The starting design was a 115-residue nanobody modelled against a VOC family protein from the Terrabacteria group.

Target: MSHRFRLDRIDQVCVVVRDLETALARYWTSLGVGPWRVYTFSAPIVRDMTYRGRPADFAMRVAFAQVGSLMLELLQPLRGPSIYDEFLARCGEGLHHVGLYVPNLDRALQAAQAAGFAVLQSGRGYGLTGDGGFAYLDTEAQLGVIVELIEAPRQRRPPDFTYPPAGGSTEAG

Starting nanobody: QVQLQESGGGLVQAGGSLRLSCAVSGIIVSKYITYWYRQAPGKQRELVAIIFPKGVTGYADSAKGRFTISRDNTKNTVYLQMDNLKPEDTAVYYCNAEKGDDNYWGQGTQVTVSS

The predicted pose of the binder on its target:
């Protein structure tokens, strides 16, 4: 019997923070992690948002940096309720989820549901042409970590800004 | 009442410089995220530069290396130094201050860069 749902790679790791400004500076100055591409995600850029089975209107500011083969995300919630707010209340700042890119979010969600995992939070439309999507699975109690399924857009929007402002470089491998 | 008043715009030749000011009253500007946006005719408004309360700055790709955002807390004023100006920088420039649900906009100042 083959498994209907597989976690066969990890593409993203996310740290939820209270203050993105402080986190950007710390990661850059302490570990040289960057450059960071920063976005504010909210309606209308993100649409069809859900939170624990209900329509929602959450917002967050996110920063992405490549670290080897992984995308590291820093995430500050801006408007809730959201699972990021739940995490901060329960745990404080810390590692929130691991992410997996999937070719088709709807199909991946059908497989995850068949495996017994519900969707905690989801959203769509953050790509340049209104594509892309994400969904967080109810995996923490069974697996010890929240799993996010991500359908990457064909083209990302330009970031709102990058950090650091000048001179940043990423060394090759 | 909160007011954001932009100044320093005008007509300048390509390659020139301008310094925009956003004088703020009614709030302590260093407690807010402050932005410079611009909007050219027929285009969507776009972010140019951002300064956070603790002084972290960021720039859109179009502004990097040419524009500098700064803040003078004693004057409660945010600046945009614009160097090596190009005709495509022609736009109305707006300052914006944001904190939680608070979101305040200035009226804008016109920058026109001639070739």
């Amino acid at each position: 019997m083959s498994h209907r749902f597989r976690l066969d790679r990890i593409d993203q790791v996310c740290v939820v923070v209270r203050d993105l400004e402080t986190a950007l500076a710390r990661y850059w100055t302490s570990l040289g992690v960057g450059p960071w591409r920063v976005y504010t995600f909210s309606a209308p850029i993100v649409r069809d948002m859900t939170y624990r089975g209900r329509p929602a209107d959450f917002a967050m500011r996110v920063a992405f940096a490549q670290v080897g083969s992984l995308m590291l995300e820093l995430l500050q919630p801006l408007r809730g309720p959201s699972i990021y707010d739940e995490f901060l209340a329960r745990c404080g700042e810390g590692l929130h989820h691991v992410g997996l890119y999937v070719p088709n979010l709807d199909r991946a969600l059908q497989a995850a549901q068949a495996a017994g995992f519900a969707v905690l939070q989801s959203g769509r439309g953050y790509g340049l042409t209104g594509d892309g999507g994400f969904a967080y699975l109810d995996t923490e109690a069974q697996l010890g970590v929240i799993v996010e399924l991500i359908e990457a857009p064909r083209q990302r929007r330009p970031p709102d800004f990058t950090y650091p402002p000048a001179g940043g470089s990423t060394e090759a491998g | 009442q909160v007011q954001l008043q932009e100044s320093g715009g005008g007509l300048v030749q390509a390659g020139g410089s301008l310094r925009l000011s956003c004088a703020v009253s009614g709030i302590i500007v260093s407690k807010y995220i402050t932005y410079w946006y611009r909007q050219a005719p027929g285009k969507q408004r776009e972010l140019v530069a951002i300064i956070f309360p603790k002084g972290v700055t960021g720039y859109a790709d179009s502004a990097k290396g040419r524009f500098t955002i700064s803040r003078d807390n004693t004057k409660n004023t945010v600046y945009l130094q614009m160097d090596n100006l190009k005709p495509e920088d022609t736009a109305v420039y707006y300052c914006n201050a944001e904190k939680g649900d608070d979101n305040y906009w200035g009226q804008g100042t016109q920058v026109t860069v001639s070739s």

Residues are numbered sequentially along each chain, without an antibody numbering scheme. All structures here were computed, and each verdict on binding came from assessing those models rather than from measurement.

The nanobody sat mainly on its CDR2, with residues 54 to 56 gathered around target E21 and I50 and F52 resting on target F161. Nearby, its Y59 lay against target P165, while CDR1 residue Y35 hydrogen-bonded to target R61. From the framework, L47 leaned on target D160 and F161, and K64 hydrogen-bonded to target T162.

## Round 1: P53→K

With P53→K in CDR2, the nanobody was predicted to bind more weakly than the starting design. Proline had only grazed target E21, and the lysine variant could not be placed reliably. Proline restricts the backbone, so it may have shaped the loop for its neighbours.

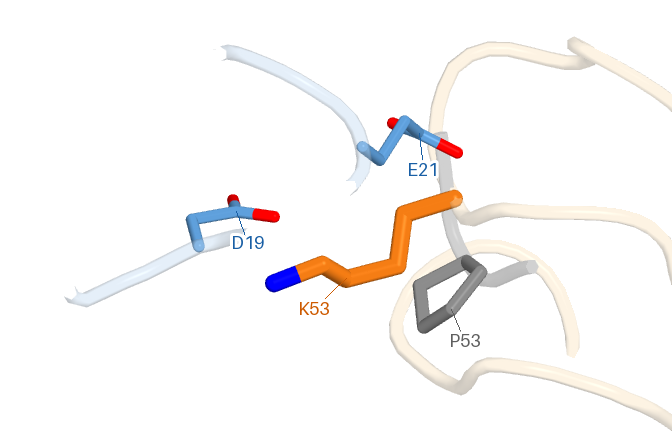
P53→K is shown near target D19 and E21, with the old side chain gray, the new one orange and target residues blue. Each close-up shows one of several predicted models, with close polar atoms joined by dashes; the text counts only contacts that most of the models share.

## Round 2: G58→L

G58→L made the modelled interaction much weaker. This CDR2 glycine had lightly brushed target F161 and T162, and with leucine the pose became uncertain. There was probably little room for a side chain so near the target strand.

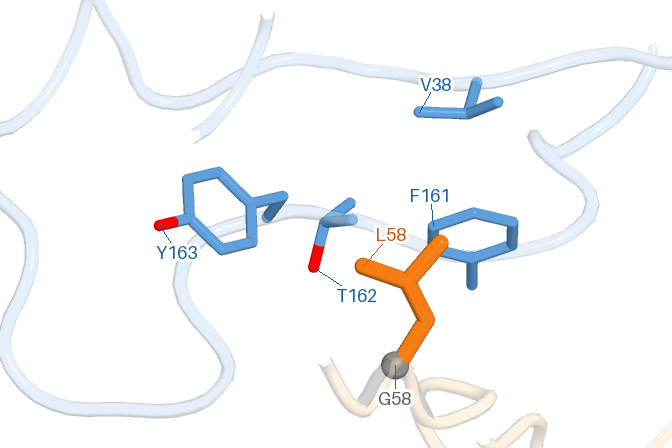
G58→L is overlaid on the earlier pose beside target F161, T162 and Y163.

## Round 3: V56→G

Predicted binding fell sharply with V56→G. The CDR2 valine had nestled against target E21 and Y163 and made a backbone hydrogen bond to E21. The glycine variant found no dependable placement, plausibly because it lost that nonpolar surface and loosened the loop.

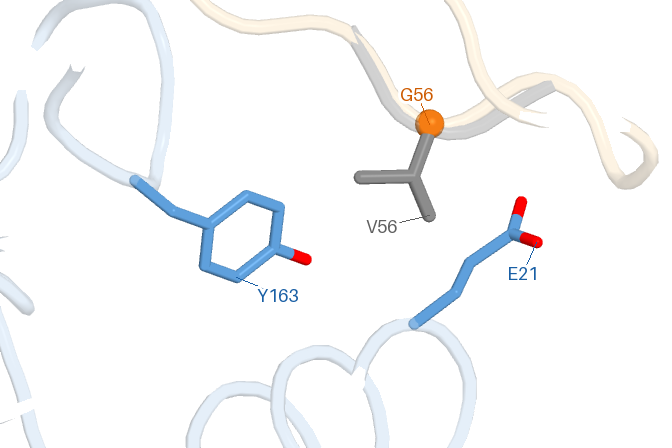
V56→G is superimposed on the earlier pose with target E21 and Y163.

## Round 4: F52→V

The replacement F52→V was predicted to bind far more weakly. The CDR2 ring had lain against target E21 and F161, whereas valine left the docking unresolved. A short, branched side chain probably could not cover both.

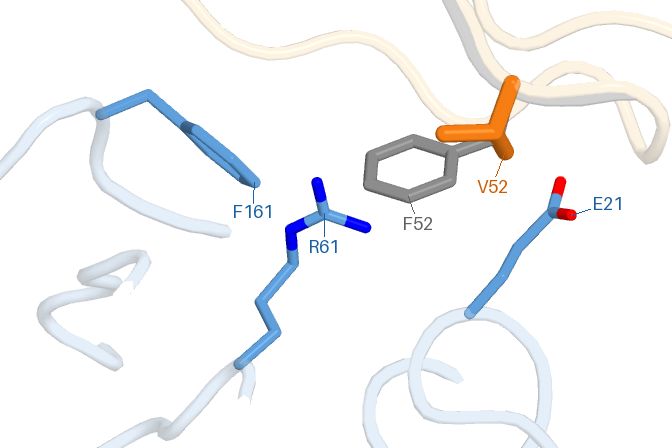
F52→V is laid over the earlier pose among target E21, R61 and F161.

## Round 5: I33→Y

I33→Y, in CDR1, weakened the modelled interaction. Isoleucine had made only glancing contact with target R61, and tyrosine gave no trustworthy arrangement. The larger ring may have crowded this spot.

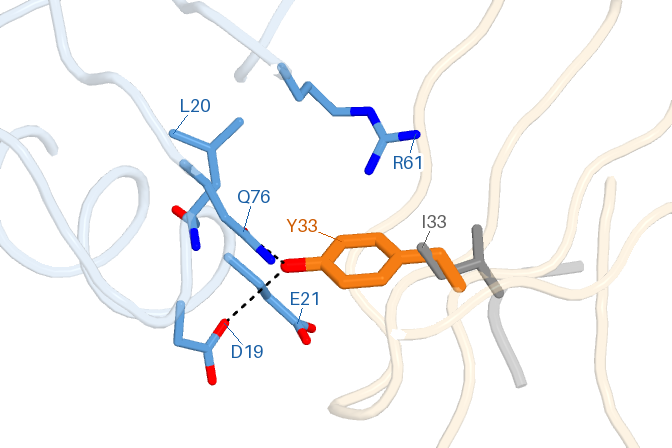
I33→Y is shown with target residues including E21 and R61.

## Round 6: K54→R

Weaker binding was predicted for K54→R. The CDR2 lysine had formed a salt bridge with target D19 and a hydrogen bond with T22, while resting against E21 and bonding to it through the backbone. Arginine kept the charge, yet its pose was uncertain, suggesting that lysine's compact tip fitted better.

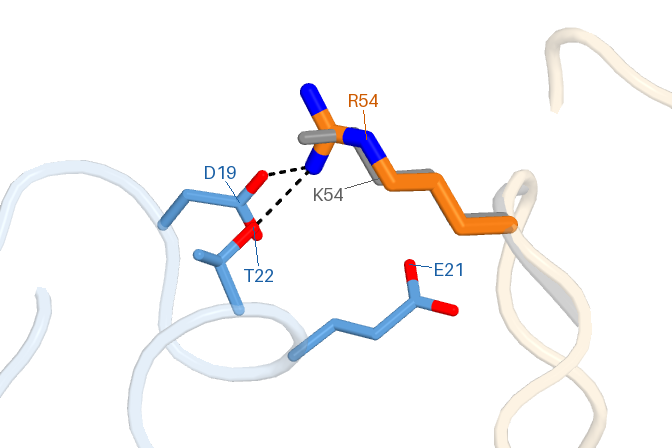
K54→R appears beside target D19, E21 and T22.

## Round 7: T57→V

With T57→V, the modelled interaction got stronger. The CDR2 threonine had skimmed target Y163 and P165, while valine settled against P165. Exchanging a hydroxyl for a methyl preserves the shape and likely suited proline's nonpolar ring. This became the working design.

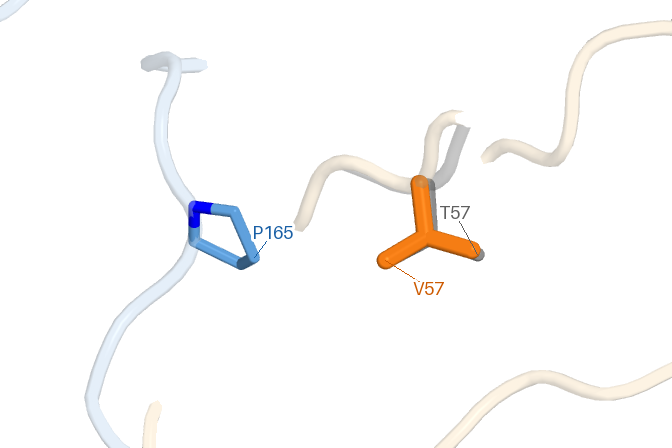
T57→V is shown next to target P165.

## Round 8: P53→K

P53→K, now alongside V57, was predicted to bind much more weakly than the working design. Proline's faint contact with target E21 again gave way to an unreliable pose, consistent with a structural role for the proline.

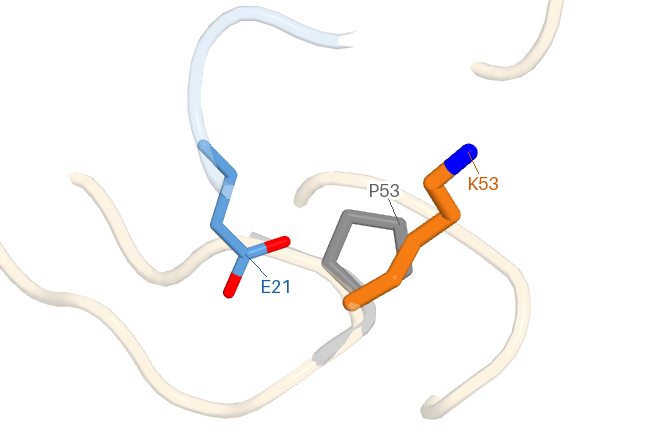
P53→K is drawn with target E21.

## Round 9: Y35→D

The nanobody was predicted to bind more tightly after Y35→D. Tyrosine had hydrogen-bonded to target R61, but aspartate made no lasting contact with the target, so the contacts did not explain the gain. Negative charge or extra room near the arginine may have helped. D35 joined V57 in the working design.

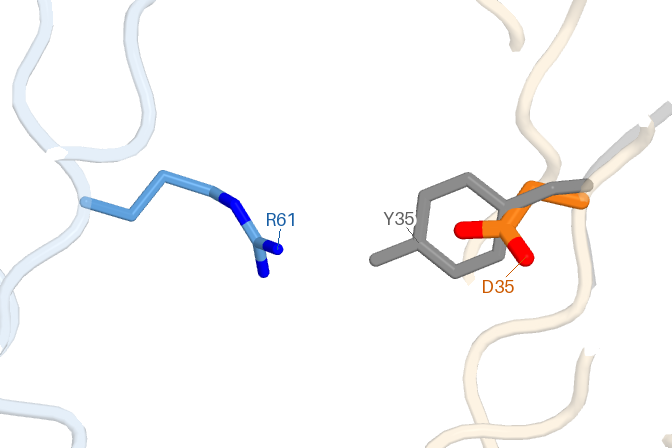
Y35→D is shown near target R61.

## Round 10: P53→K

Added to V57 and D35, P53→K left the modelled interaction far weaker. Where proline had merely brushed target E21, lysine made a backbone hydrogen bond to it. That bond apparently could not offset losing proline's constraint on the loop.

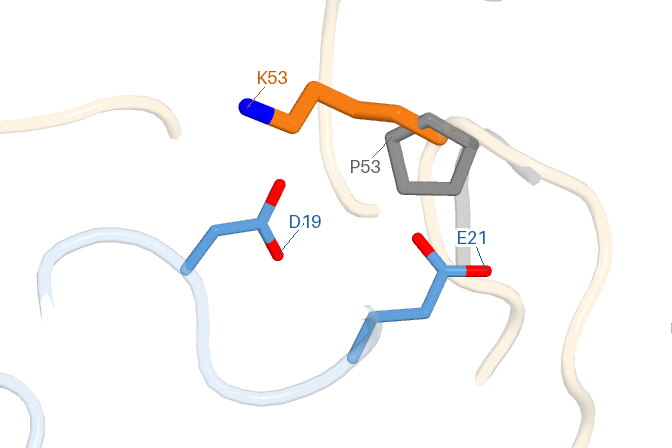
P53→K appears with target D19 and E21.

## Round 11: F52→L

F52→L brought a large drop in predicted binding. Phenylalanine had spanned target E21 and F161, and the leucine variant had no convincing placement. As with valine, being hydrophobic seemed insufficient without the broad, flat ring.

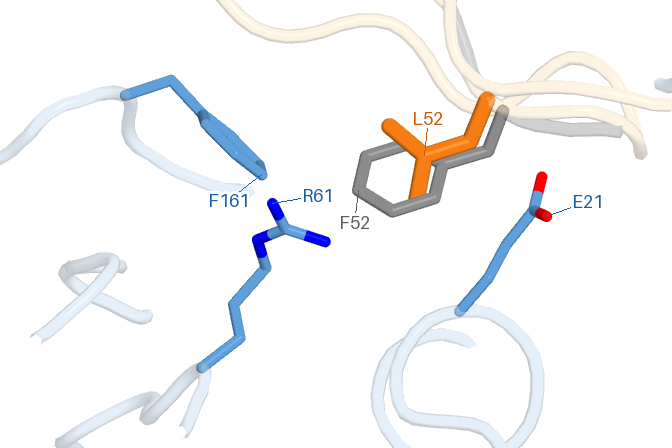
F52→L is shown among target E21, R61 and F161.

## Round 12: I33→V

Tighter binding was predicted for I33→V. Both side chains only skirted target R61, leaving no clear explanation in the contacts. Together with the tyrosine result, this suggested that less bulk suited the position. The working design now carried V33, D35 and V57.

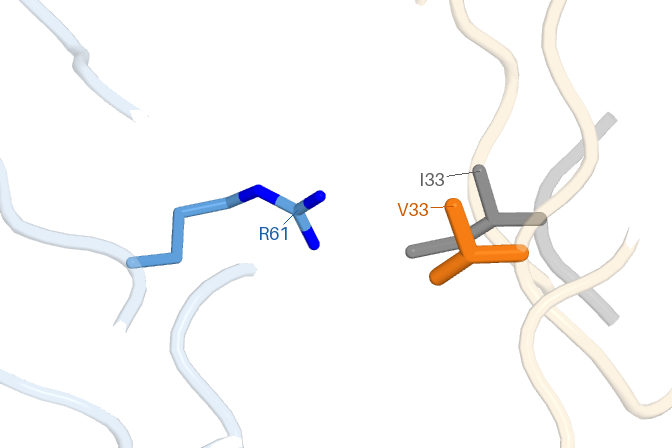
I33→V is drawn beside target R61.

## Round 13: P53→K

On this background, P53→K was predicted to bind more weakly. Lysine again traded proline's slight contact for a backbone hydrogen bond to target E21. Loop shape still appeared to matter more than that bond.

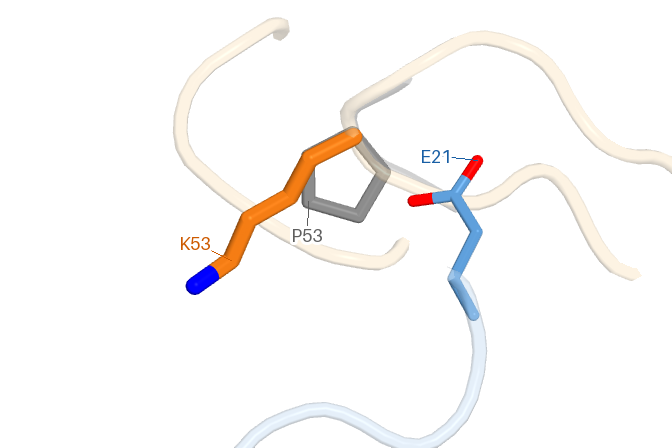
P53→K is shown next to target E21.

## Round 14: K54→L

The modelled interaction became much weaker with K54→L, and the pose was left in doubt. Leucine cannot reproduce lysine's salt bridge to target D19 or offer a side-chain hydrogen bond to T22. Since arginine also fell short, both charge and shape probably counted.

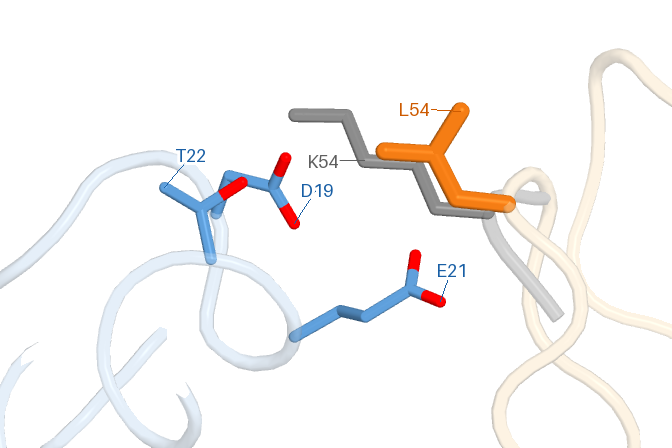
K54→L is overlaid on the earlier pose with target D19, E21 and T22.

## Round 15: F52→L

F52→L, this time with V33 present, was predicted to bind far more weakly. Phenylalanine by now lay against target R61 as well as E21 and F161, and leucine retained only E21. An aromatic face can engage both an arginine and another ring, which likely explained its advantage.

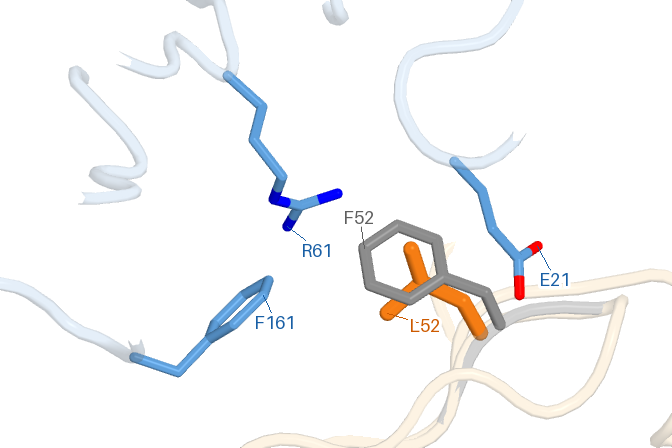
F52→L appears with target E21, R61 and F161.

## Round 16: P53→I

P53→I greatly weakened the modelled interaction. Isoleucine turned proline's light touch on target E21 into a backbone hydrogen bond, but D101 in the nanobody's CDR3 lost contact with target R79. Charged and nonpolar replacements had both fared worse, pointing to proline's backbone geometry as the likely reason.

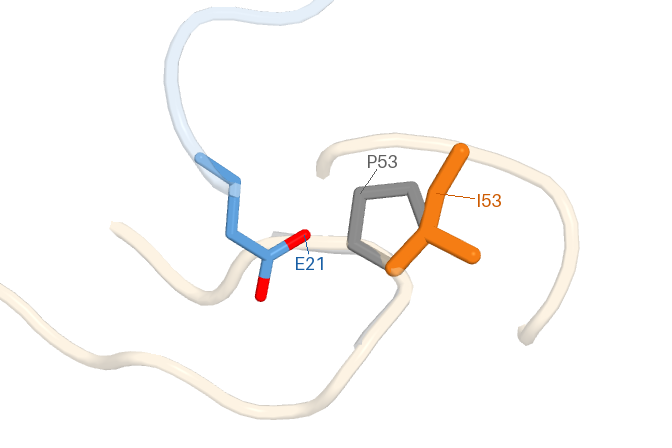
P53→I is shown beside target E21.

## Round 17: Y59→K

Predicted binding weakened with Y59→K in CDR2. Tyrosine at this stage only grazed target D160 and F161, as did lysine, but the nanobody's K64 lost its hydrogen bond to target T162. The ring may have helped position that neighbouring framework segment.

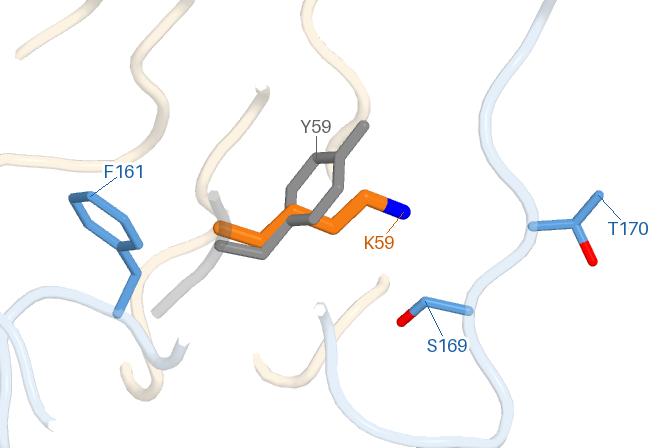
Y59→K is drawn with target F161, S169 and T170.

## What the predictions favor

The best design overall came from round 12 and combined I33→V, Y35→D and T57→V. It had a confidently modelled interface and was predicted to bind far more tightly than the starting nanobody.

Final nanobody: QVQLQESGGGLVQAGGSLRLSCAVSGIIVSKYVTDWYRQAPGKQRELVAIIFPKGVVGYADSAKGRFTISRDNTKNTVYLQMDNLKPEDTAVYYCNAEKGDDNYWGQGTQVTVSS

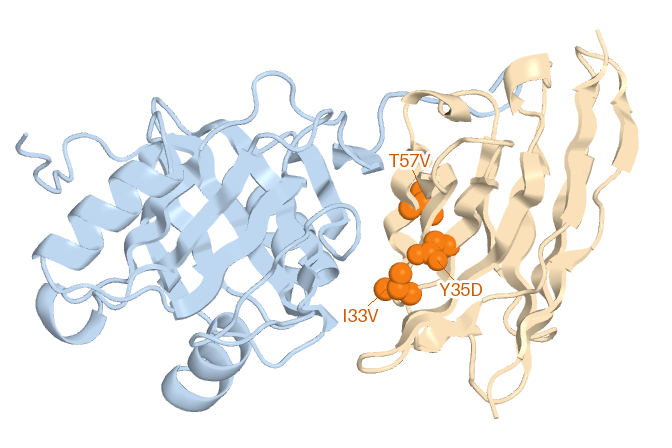
The whole final complex shows the target in pale blue, the nanobody in pale orange and the side chains changed from the start as orange spheres.

The predictions favor a CDR2 fitted closely around target E21, with backbone hydrogen bonds from binder residues 54 to 56. They favor lysine at 54 for target D19 and T22, phenylalanine at 52 across target E21, R61 and F161, and valine at 56 against target E21 and Y163.

Around this core, the final model placed binder L47 on target D160 and I50 on target F161, with K64 hydrogen-bonded to target T162. In CDR3, E98 formed a salt bridge with target R61 and D101 rested against target R79. None of these supporting positions was varied, so their preferences remain untested.

Elsewhere in the binder, the models favor valine at 33 and 57 and aspartate at 35, although none made a prominent contact in the final complex. They also favor keeping P53, G58 and Y59, whose slight contacts understated their apparent importance. The changes to avoid, on these predictions, are added bulk at 33 or 58, loss of the ring at 52 or 59, removal of the side chain at 56, and replacement of P53 or K54.